The target is small ribosomal subunit protein bS20 from the FCB group.

Target sequence: MAYPLSTKKRIRQAEKSNRRNRHYKSLVRTEIKKFMATESRESGQEKLKKIYSLVDKVAQKGILHKNRAADIKSRLSRHLNTLN

Starting nanobody, numbered sequentially along the chain: QVQLQESGGGLVQAGGSLRLSCAASGTISDVIYSGWYRQAPGKQREWVAGIIDEDLIEYADFVKGRFTISRDNAKNTVFLQMNSLKPEDTAVYYCNRRYLDGGRAYNPWGKGTQVTVSS

In silico complex, binder last:
Amino acid sequence: MAYPLSTKKRIRQAEKSNRRNRHYKSLVRTEIKKFMATESRESGQEKLKKIYSLVDKVAQKGILHKNRAADIKSRLSRHLNTLN
Amino acid sequence: QVQLQESGGGLVQAGGSLRLSCAASGTISDVIYSGWYRQAPGKQREWVAGIIDEDLIEYADFVKGRFTISRDNAKNTVFLQMNSLKPEDTAVYYCNRRYLDGGRAYNPWGKGTQVTVSS
Repeated sequence: MAYPLSTKKRIRQAEKSNRRNRHYKSLVRTEIKKFMATESRESGQEKLKKIYSLVDKVAQKGILHKNRAADIKSRLSRHLNTLN
Repeated sequence: QVQLQESGGGLVQAGGSLRLSCAASGTISDVIYSGWYRQAPGKQREWVAGIIDEDLIEYADFVKGRFTISRDNAKNTVFLQMNSLKPEDTAVYYCNRRYLDGGRAYNPWGKGTQVTVSS
């Protein structure tokens, strides 16, 4: 009963999940690009706050491993310390 | 702080390639960031590409896979390989590196190298 229907549902849900995952990963990359482009500490601090919130959220959703989120935060924080 | 010097610029026809280099005057012990920027006449300087540490690499959207940033750890040099060049890429290209030495932060800029792409 429902075997063919549940299979079609699983395929559709997997594709929806993949699109959502790609969206969030693209958002993280976009914010990292904006941060890398920043030349001042003040602007960098604001952008880094947004990145912290975003990578924590994306990790909580299971889209990004928590170790990767922590690594991103650590590296970008060190980078912020080099800005004037 | 070290001084940076870009090289490899010049005049090239559209569709051509150039490889920019950014050499440091001395040893850099703890490089956090290396990046390339460009400035065309009458425009603000814009970010082209960057590396945080050795492997967190990103590019501006206009690059569209045409440029590749890299570094040579042994020589402490940063490169920008530019392929499929367009007249819109005409600009002075600047290197920026950010590092820590003795707990202090340094962020020197190079003096720039001119890239001119003719149609």

All structures here were computed, and the binding outcomes were judged from those models rather than measured.

The first step was Y33T/L56G. In CDR1, Tyr33 lay against the target's Met36 and His79, while Leu56 in CDR2 grazed its Met36, Arg68, Arg75 and Leu76. On a quick pass, the pair seemed to hurt predicted binding badly. The complex could not be modelled reliably. Both changes removed hydrophobic surface, but their effects could not be separated.

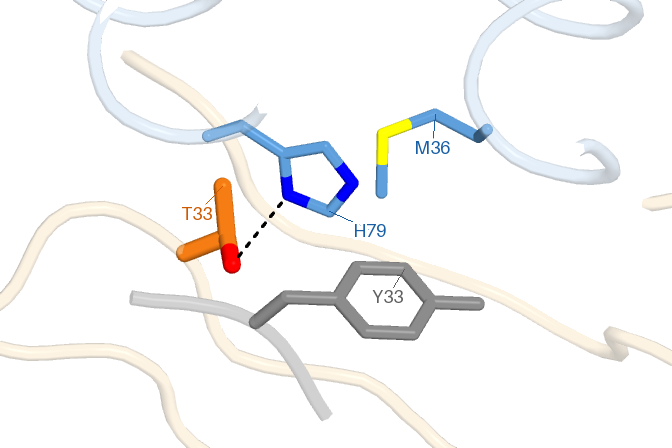
Y33T beside Met36 and His79, with the old side chain gray, the new one orange and target residues blue. Dashes in these pictures mark polar contacts in a single prediction; a bond that most other predictions lack is treated as absent in the text.

Next came G50Q/R98L. Gly50 in CDR2 sat just within reach of the target's Met36, and Arg98 in CDR3 hydrogen-bonded to its His79 and rested on Thr82 and Leu83. Once these changes were in, predicted affinity was far lower, and no trustworthy arrangement emerged. Glutamine may have been crowded where glycine had fitted, or leucine may have lacked arginine's polar reach.

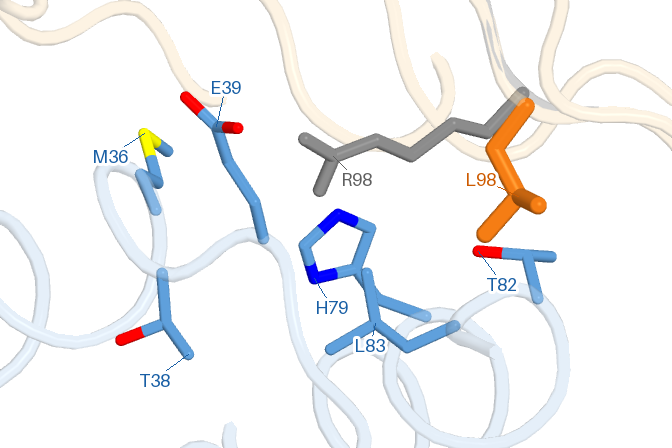
R98L, overlaid on the parent's pose, near target Met36, Glu39, His79, Thr82 and Leu83.

A105N altered a CDR3 alanine that touched the target's Thr82. The call here was that predicted binding went down. Asn105 hydrogen-bonded to the backbone of target Asn81, but Tyr33 lost target Met36 and framework Trp109 lost target Glu39. The larger, polar side chain probably shifted the binder at a cost its new bond could not repay.

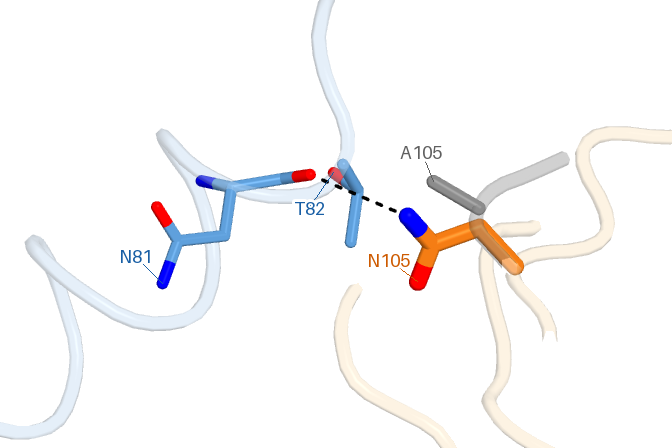
A105N with target Asn81 and Thr82.

The following step combined I32V/L56Y/E58P/L100D. The binder's Ile32 in CDR1 covered target Arg78, His79 and Thr82, and Glu58 in CDR2 formed a salt bridge with target Arg29 while lying along Lys33 and Met36. Leu56 and CDR3's Leu100 made only glancing contacts. The variant looked like a far worse binder in the prediction, with no dependable placement. Proline removed a charge and could have distorted the strand, though it was only one suspect.

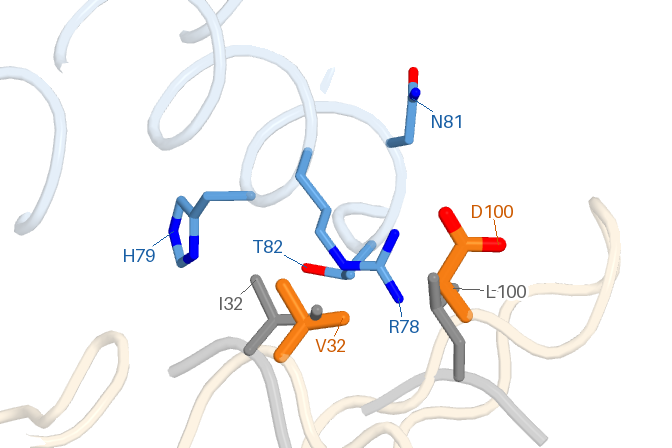
I32V and L100D near target Arg78, His79, Asn81 and Thr82.

In D53Y/L56I/E58D/N107Q, Asp53 of CDR2 had been paired with target Arg75 and Arg78, and Glu58 with Arg29. Leu56 was still marginal, and Asn107 in CDR3 brushed target Thr82 and Asn84. The set seemed very damaging to predicted binding and left the docking uncertain. Removing one carboxylate and shortening another may have been too much for this basic surface.

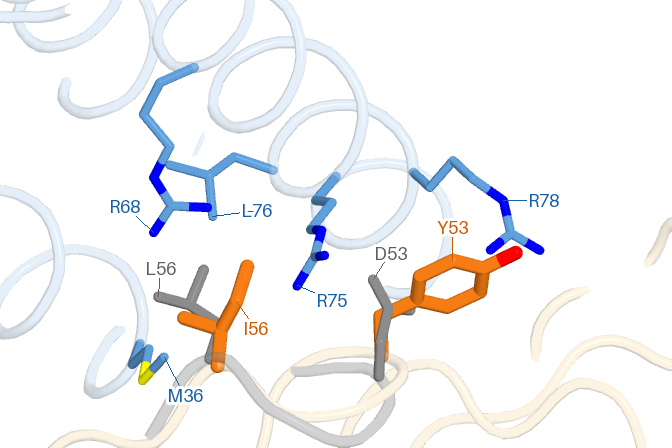
D53Y and L56I, overlaid on the parent's pose, near target Met36, Arg68, Arg75, Leu76 and Arg78.

L56Q/R98A changed the lightly touching Leu56 and the arginine that spanned target His79, Thr82 and Leu83. With both in place, expected affinity was much lower, and the binder found no convincing position. Alanine was presumably too short to cover that patch, although the polar glutamine could also have contributed.

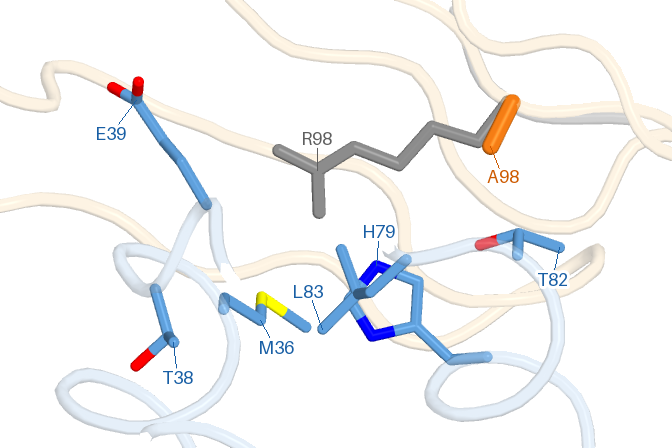
R98A, overlaid on the parent's pose, near target Met36, Glu39, His79, Thr82 and Leu83.

Then came D30Y/D53A/Y99R/N107D. Asp30 in CDR1 paired with target Arg78, and Asp53 with both Arg75 and Arg78. In CDR3, Tyr99 had no persistent contact and Asn107 very little. Computed binding was sharply down, without a credible complex to inspect. Losing both aspartates beside the target's arginines, while adding an arginine, plausibly worsened the charge match.

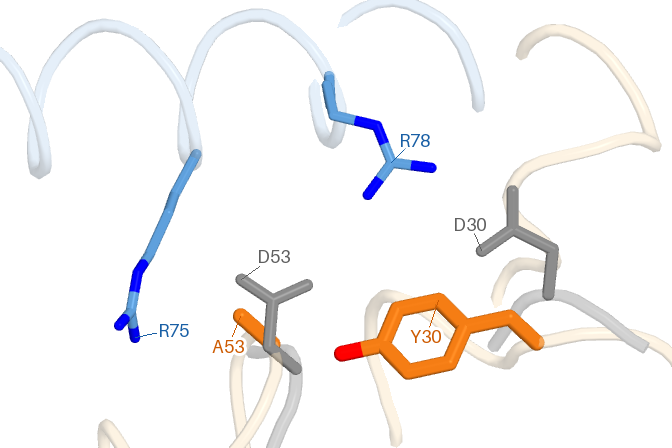
D53A and D30Y, overlaid on the parent's pose, with target Arg75 and Arg78.

I32T/I52M replaced two isoleucines, the first against target Arg78, His79 and Thr82, the second, in CDR2, against Met36 and His79. This variant looked like a better binder in the model and became the parent. Thr32 kept the same partners, while Met52 also reached target Phe35 and Leu76 and made a backbone hydrogen bond with Arg75. Leu56 settled onto target Ile32 and Arg75, and Asp55 gained a backbone hydrogen bond with target Arg68.

The Asp53–Arg78 and Asp55–Arg75 salt bridges to the target disappeared, as did Arg98's hydrogen bond. Flexible methionine may have seated CDR2 better between the target's helices, but neither change was tested alone.

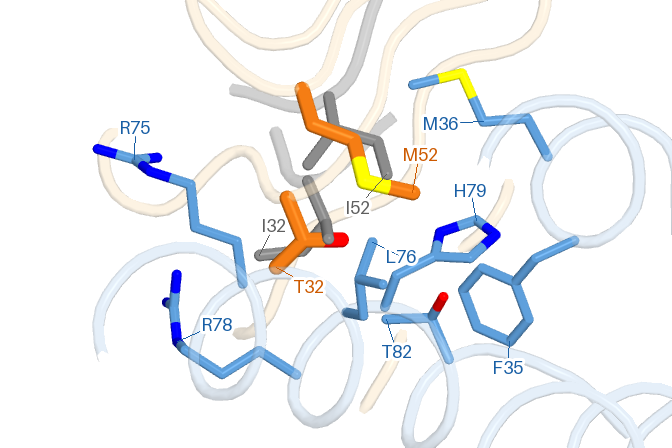
I52M and I32T among target Phe35, Met36, Arg75, Leu76, Arg78, His79 and Thr82.

D30V/L56V changed the aspartate paired with target Arg78 and the leucine now resting on target Ile32 and Arg75. At first pass, it seemed to hurt predicted binding. Val30 hardly reached Arg78, and Val56 kept Arg75 but lost Ile32. New hydrogen bonds formed elsewhere, yet framework Trp47 left target Met36 and Met52 left target Phe35. The shorter valine at 56 may have loosened the hydrophobic centre.

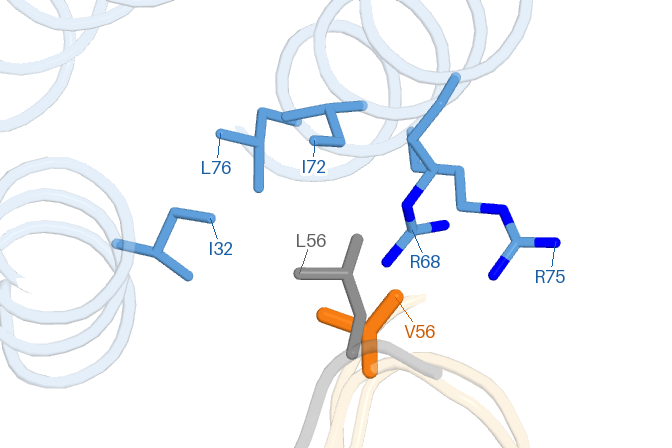
L56V near target Ile32, Arg68, Arg75 and Leu76.

D53S altered an aspartate that lay against target Arg75 and formed a salt bridge with it. Once serine was in the sequence, predicted affinity was higher, and the change was carried forward. Ser53 still touched Arg75, and no new contacts explained the gain. Perhaps the salt bridge had not repaid the cost of stripping water from a carboxylate.

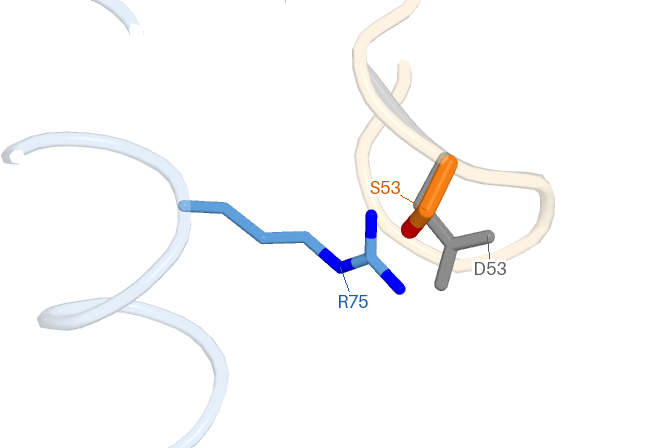
D53S beside target Arg75.

D30G/R98K addressed Asp30, still paired with target Arg78, and Arg98, now touching target Thr82 and Leu83. The computed call was flat, so the parent stayed. Gly30 made only fleeting contact with Arg78, while Lys98 added His79 to the arginine's partners. Either both changes mattered little or a loss offset a gain.

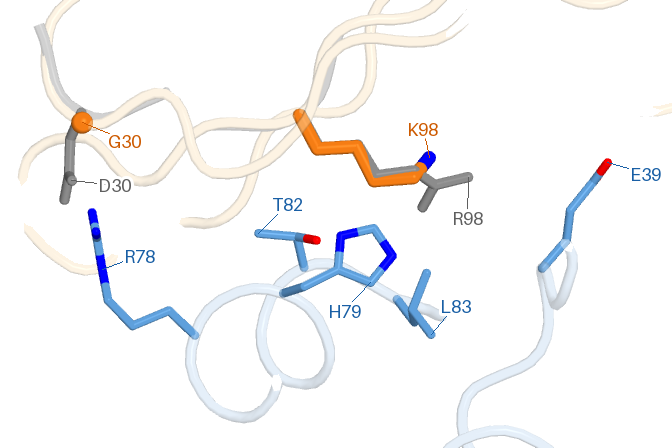
R98K and D30G with target Glu39, Arg78, His79, Thr82 and Leu83.

Y59H/R98K changed that same arginine along with CDR2's Tyr59, which skimmed target Lys33. The modelled variant looked neither better nor worse than the parent. His59 remained peripheral, Lys98 again reached target His79, and Asn107 hydrogen-bonded to the backbone of target Thr82. Lysine apparently served about as well as arginine, being similarly long and positive.

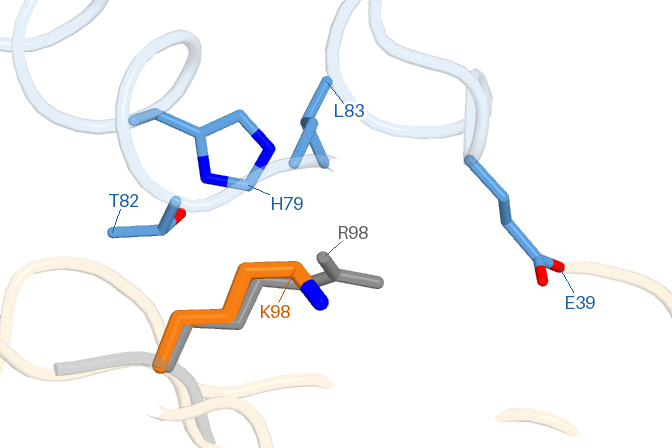
R98K with target Glu39, His79, Thr82 and Leu83.

Y33W/Y59D replaced the tyrosines lying on target Met36 and His79 and beside target Lys33, respectively. The pair seemed neutral for predicted binding. Trp33 kept both partners and Asp59 formed a salt bridge with Lys33, but Met52 traded target Phe35 for packing against Arg75, and Leu100 slipped off target Thr82. The larger ring and added charge pair evidently brought no net benefit.

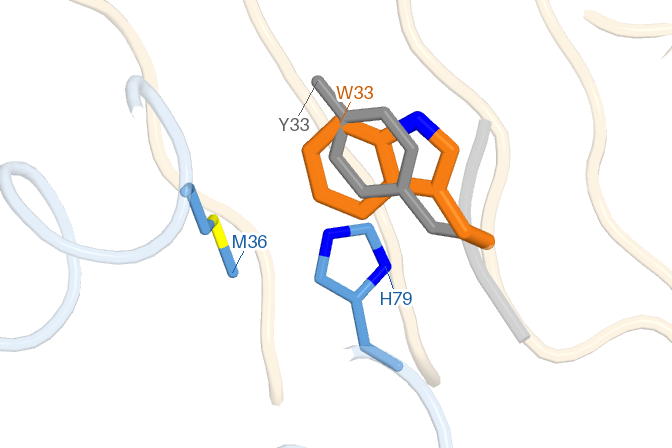
Y33W against target Met36 and His79.

E58I/R98K changed Glu58, which lay along target Arg29, Lys33 and Met36 and paired with Arg29, together with Arg98 on target Thr82 and Leu83. With these in place, predicted affinity was far lower. Ile58 touched target Ile32, Lys33 and Met36 but abandoned Arg29, while Lys98 behaved as before. Since R98K had featured in neutral steps, the likelier cause was swapping a carboxylate for a hydrophobic group between two basic residues.

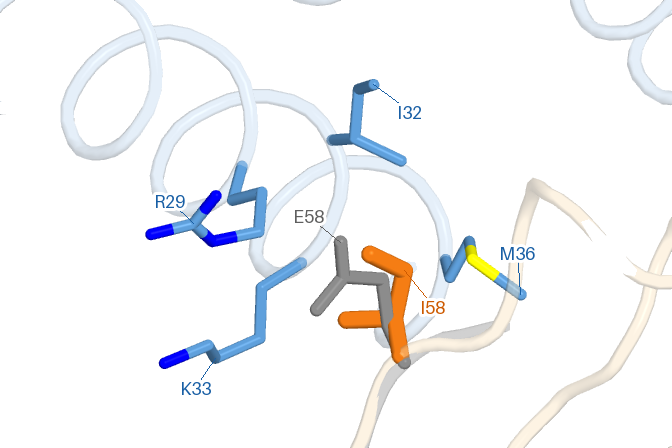
E58I with target Arg29, Ile32, Lys33 and Met36.

In I28D/S29T/R98K/N107S, the CDR1 residues Ile28 and Ser29 had no lasting target contact, Arg98 rested on target Thr82 and Leu83, and Asn107 brushed Thr82 and Asn84. The call was that predicted binding went up, making this the parent. Lys98 added target His79, while Asp28, Thr29 and Ser107 held no steady contact. Leu100 settled against target Arg78 and Asn81, although Asp30 and Thr32 loosened from Arg78 and Met52 left target Phe35. The loops may have reseated favorably, but no single change could be credited.

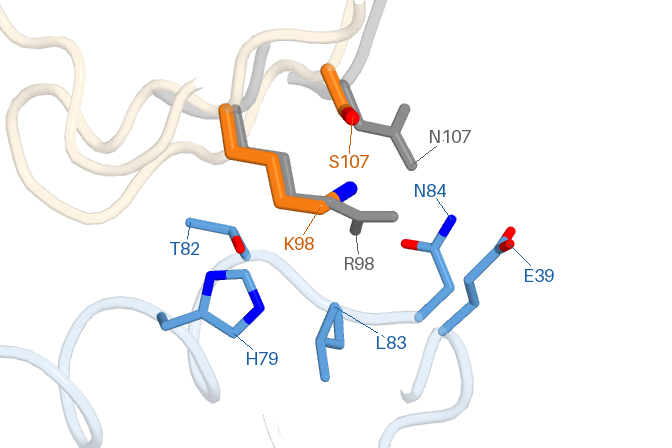
R98K and N107S near target Glu39, His79, Thr82, Leu83 and Asn84.

T32L/D55G changed Thr32, now only skimming target Arg78 and Thr82, and Asp55 in CDR2, which had the backbone hydrogen bond with target Arg68. The variant looked like a much poorer binder in the prediction, and its placement was unreliable. Leucine may have fitted awkwardly, or glycine may have made CDR2 too flexible.

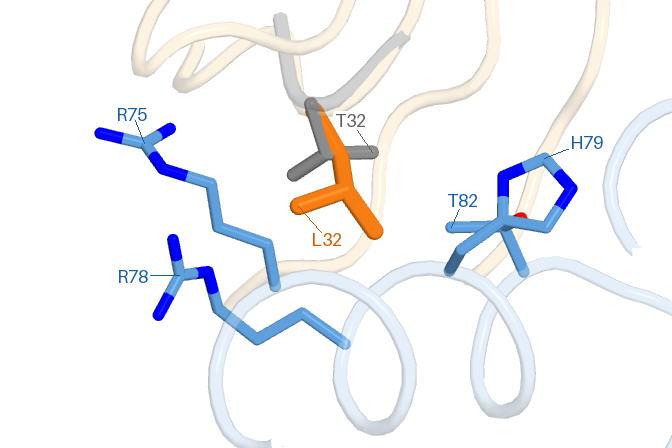
T32L, overlaid on the parent's pose, near target Arg75, Arg78, His79 and Thr82.

T32L/Y33W/L56Q/Y99V involved the same threonine, Tyr33 on target His79, Leu56 on target Ile32, Met36 and Arg75, and Tyr99 at the edge of target Thr82. The combination seemed to hurt predicted binding severely, giving no dependable complex. Glutamine put a polar group into a largely hydrophobic site, but T32L was a repeat suspect too.

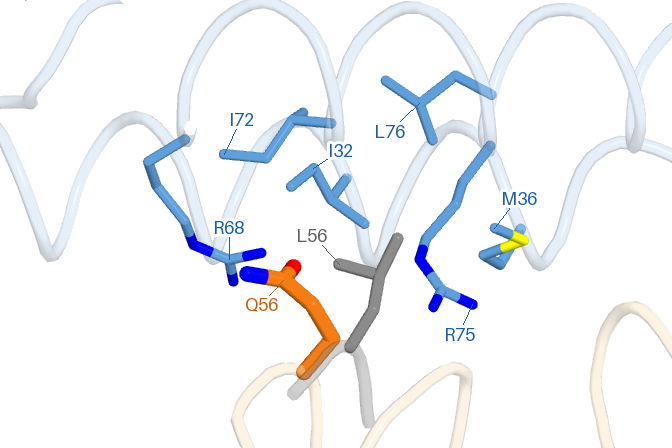
L56Q among target Ile32, Met36, Arg68, Arg75 and Leu76.

Y33S removed the ring that rested on target His79. With serine there, expected affinity was essentially unchanged, and the parent was kept. Ser33 hydrogen-bonded to His79, and Thr32 closed onto target Arg78 and Thr82, hydrogen-bonding to the former. These contacts probably compensated for the ring.

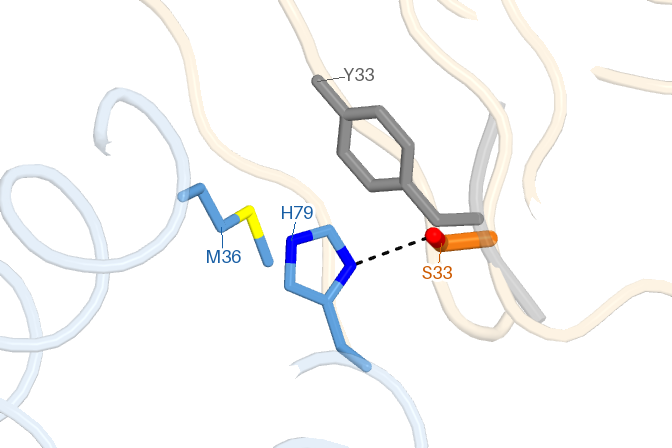
Y33S near target Met36 and His79.

The best design overall carried I28D/S29T/I32T/I52M/D53S/R98K/N107S. It had a confidently modelled interface and was predicted to bind far better than the start.

Final sequence: QVQLQESGGGLVQAGGSLRLSCAASGTDTDVTYSGWYRQAPGKQREWVAGIMSEDLIEYADFVKGRFTISRDNAKNTVFLQMNSLKPEDTAVYYCNRKYLDGGRAYSPWGKGTQVTVSS

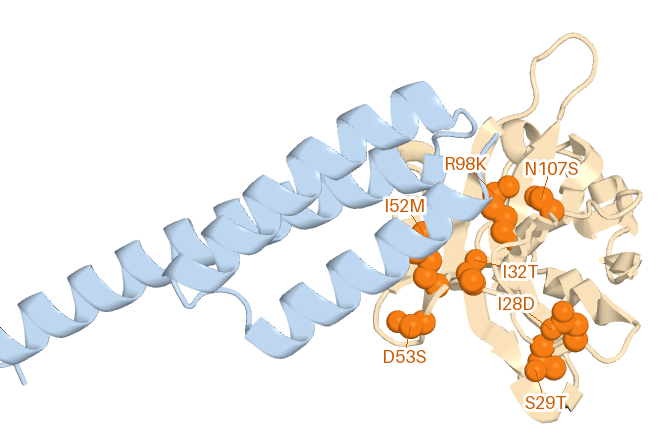
The final complex, with the target pale blue, the binder pale orange and side chains differing from the start as orange spheres.

For this target, the predictions favored a hydrophobic centre with well-placed charges around it. Met52, Leu56 and framework Trp47 converged on target Met36, with methionine extending to Leu76 and His79 and leucine to Ile32. Position 58 appeared to need glutamate facing target Arg29, while framework Asp61 and Arg45, never varied, paired with target Lys33 and Glu39. In CDR3, the models favored a long basic side chain at 98 across target His79, Thr82 and Leu83, with Leu100 and a small Ala105 alongside.

Not every target arginine needed an acidic partner, since serine beat aspartate at 53 beside Arg75. Position 33 accepted tyrosine, tryptophan or serine in suitable backgrounds. The predictions argued against asparagine at 105 and, less certainly because the changes came in groups, against replacing Leu56 or Glu58, putting leucine at 32, or making 98 nonpolar.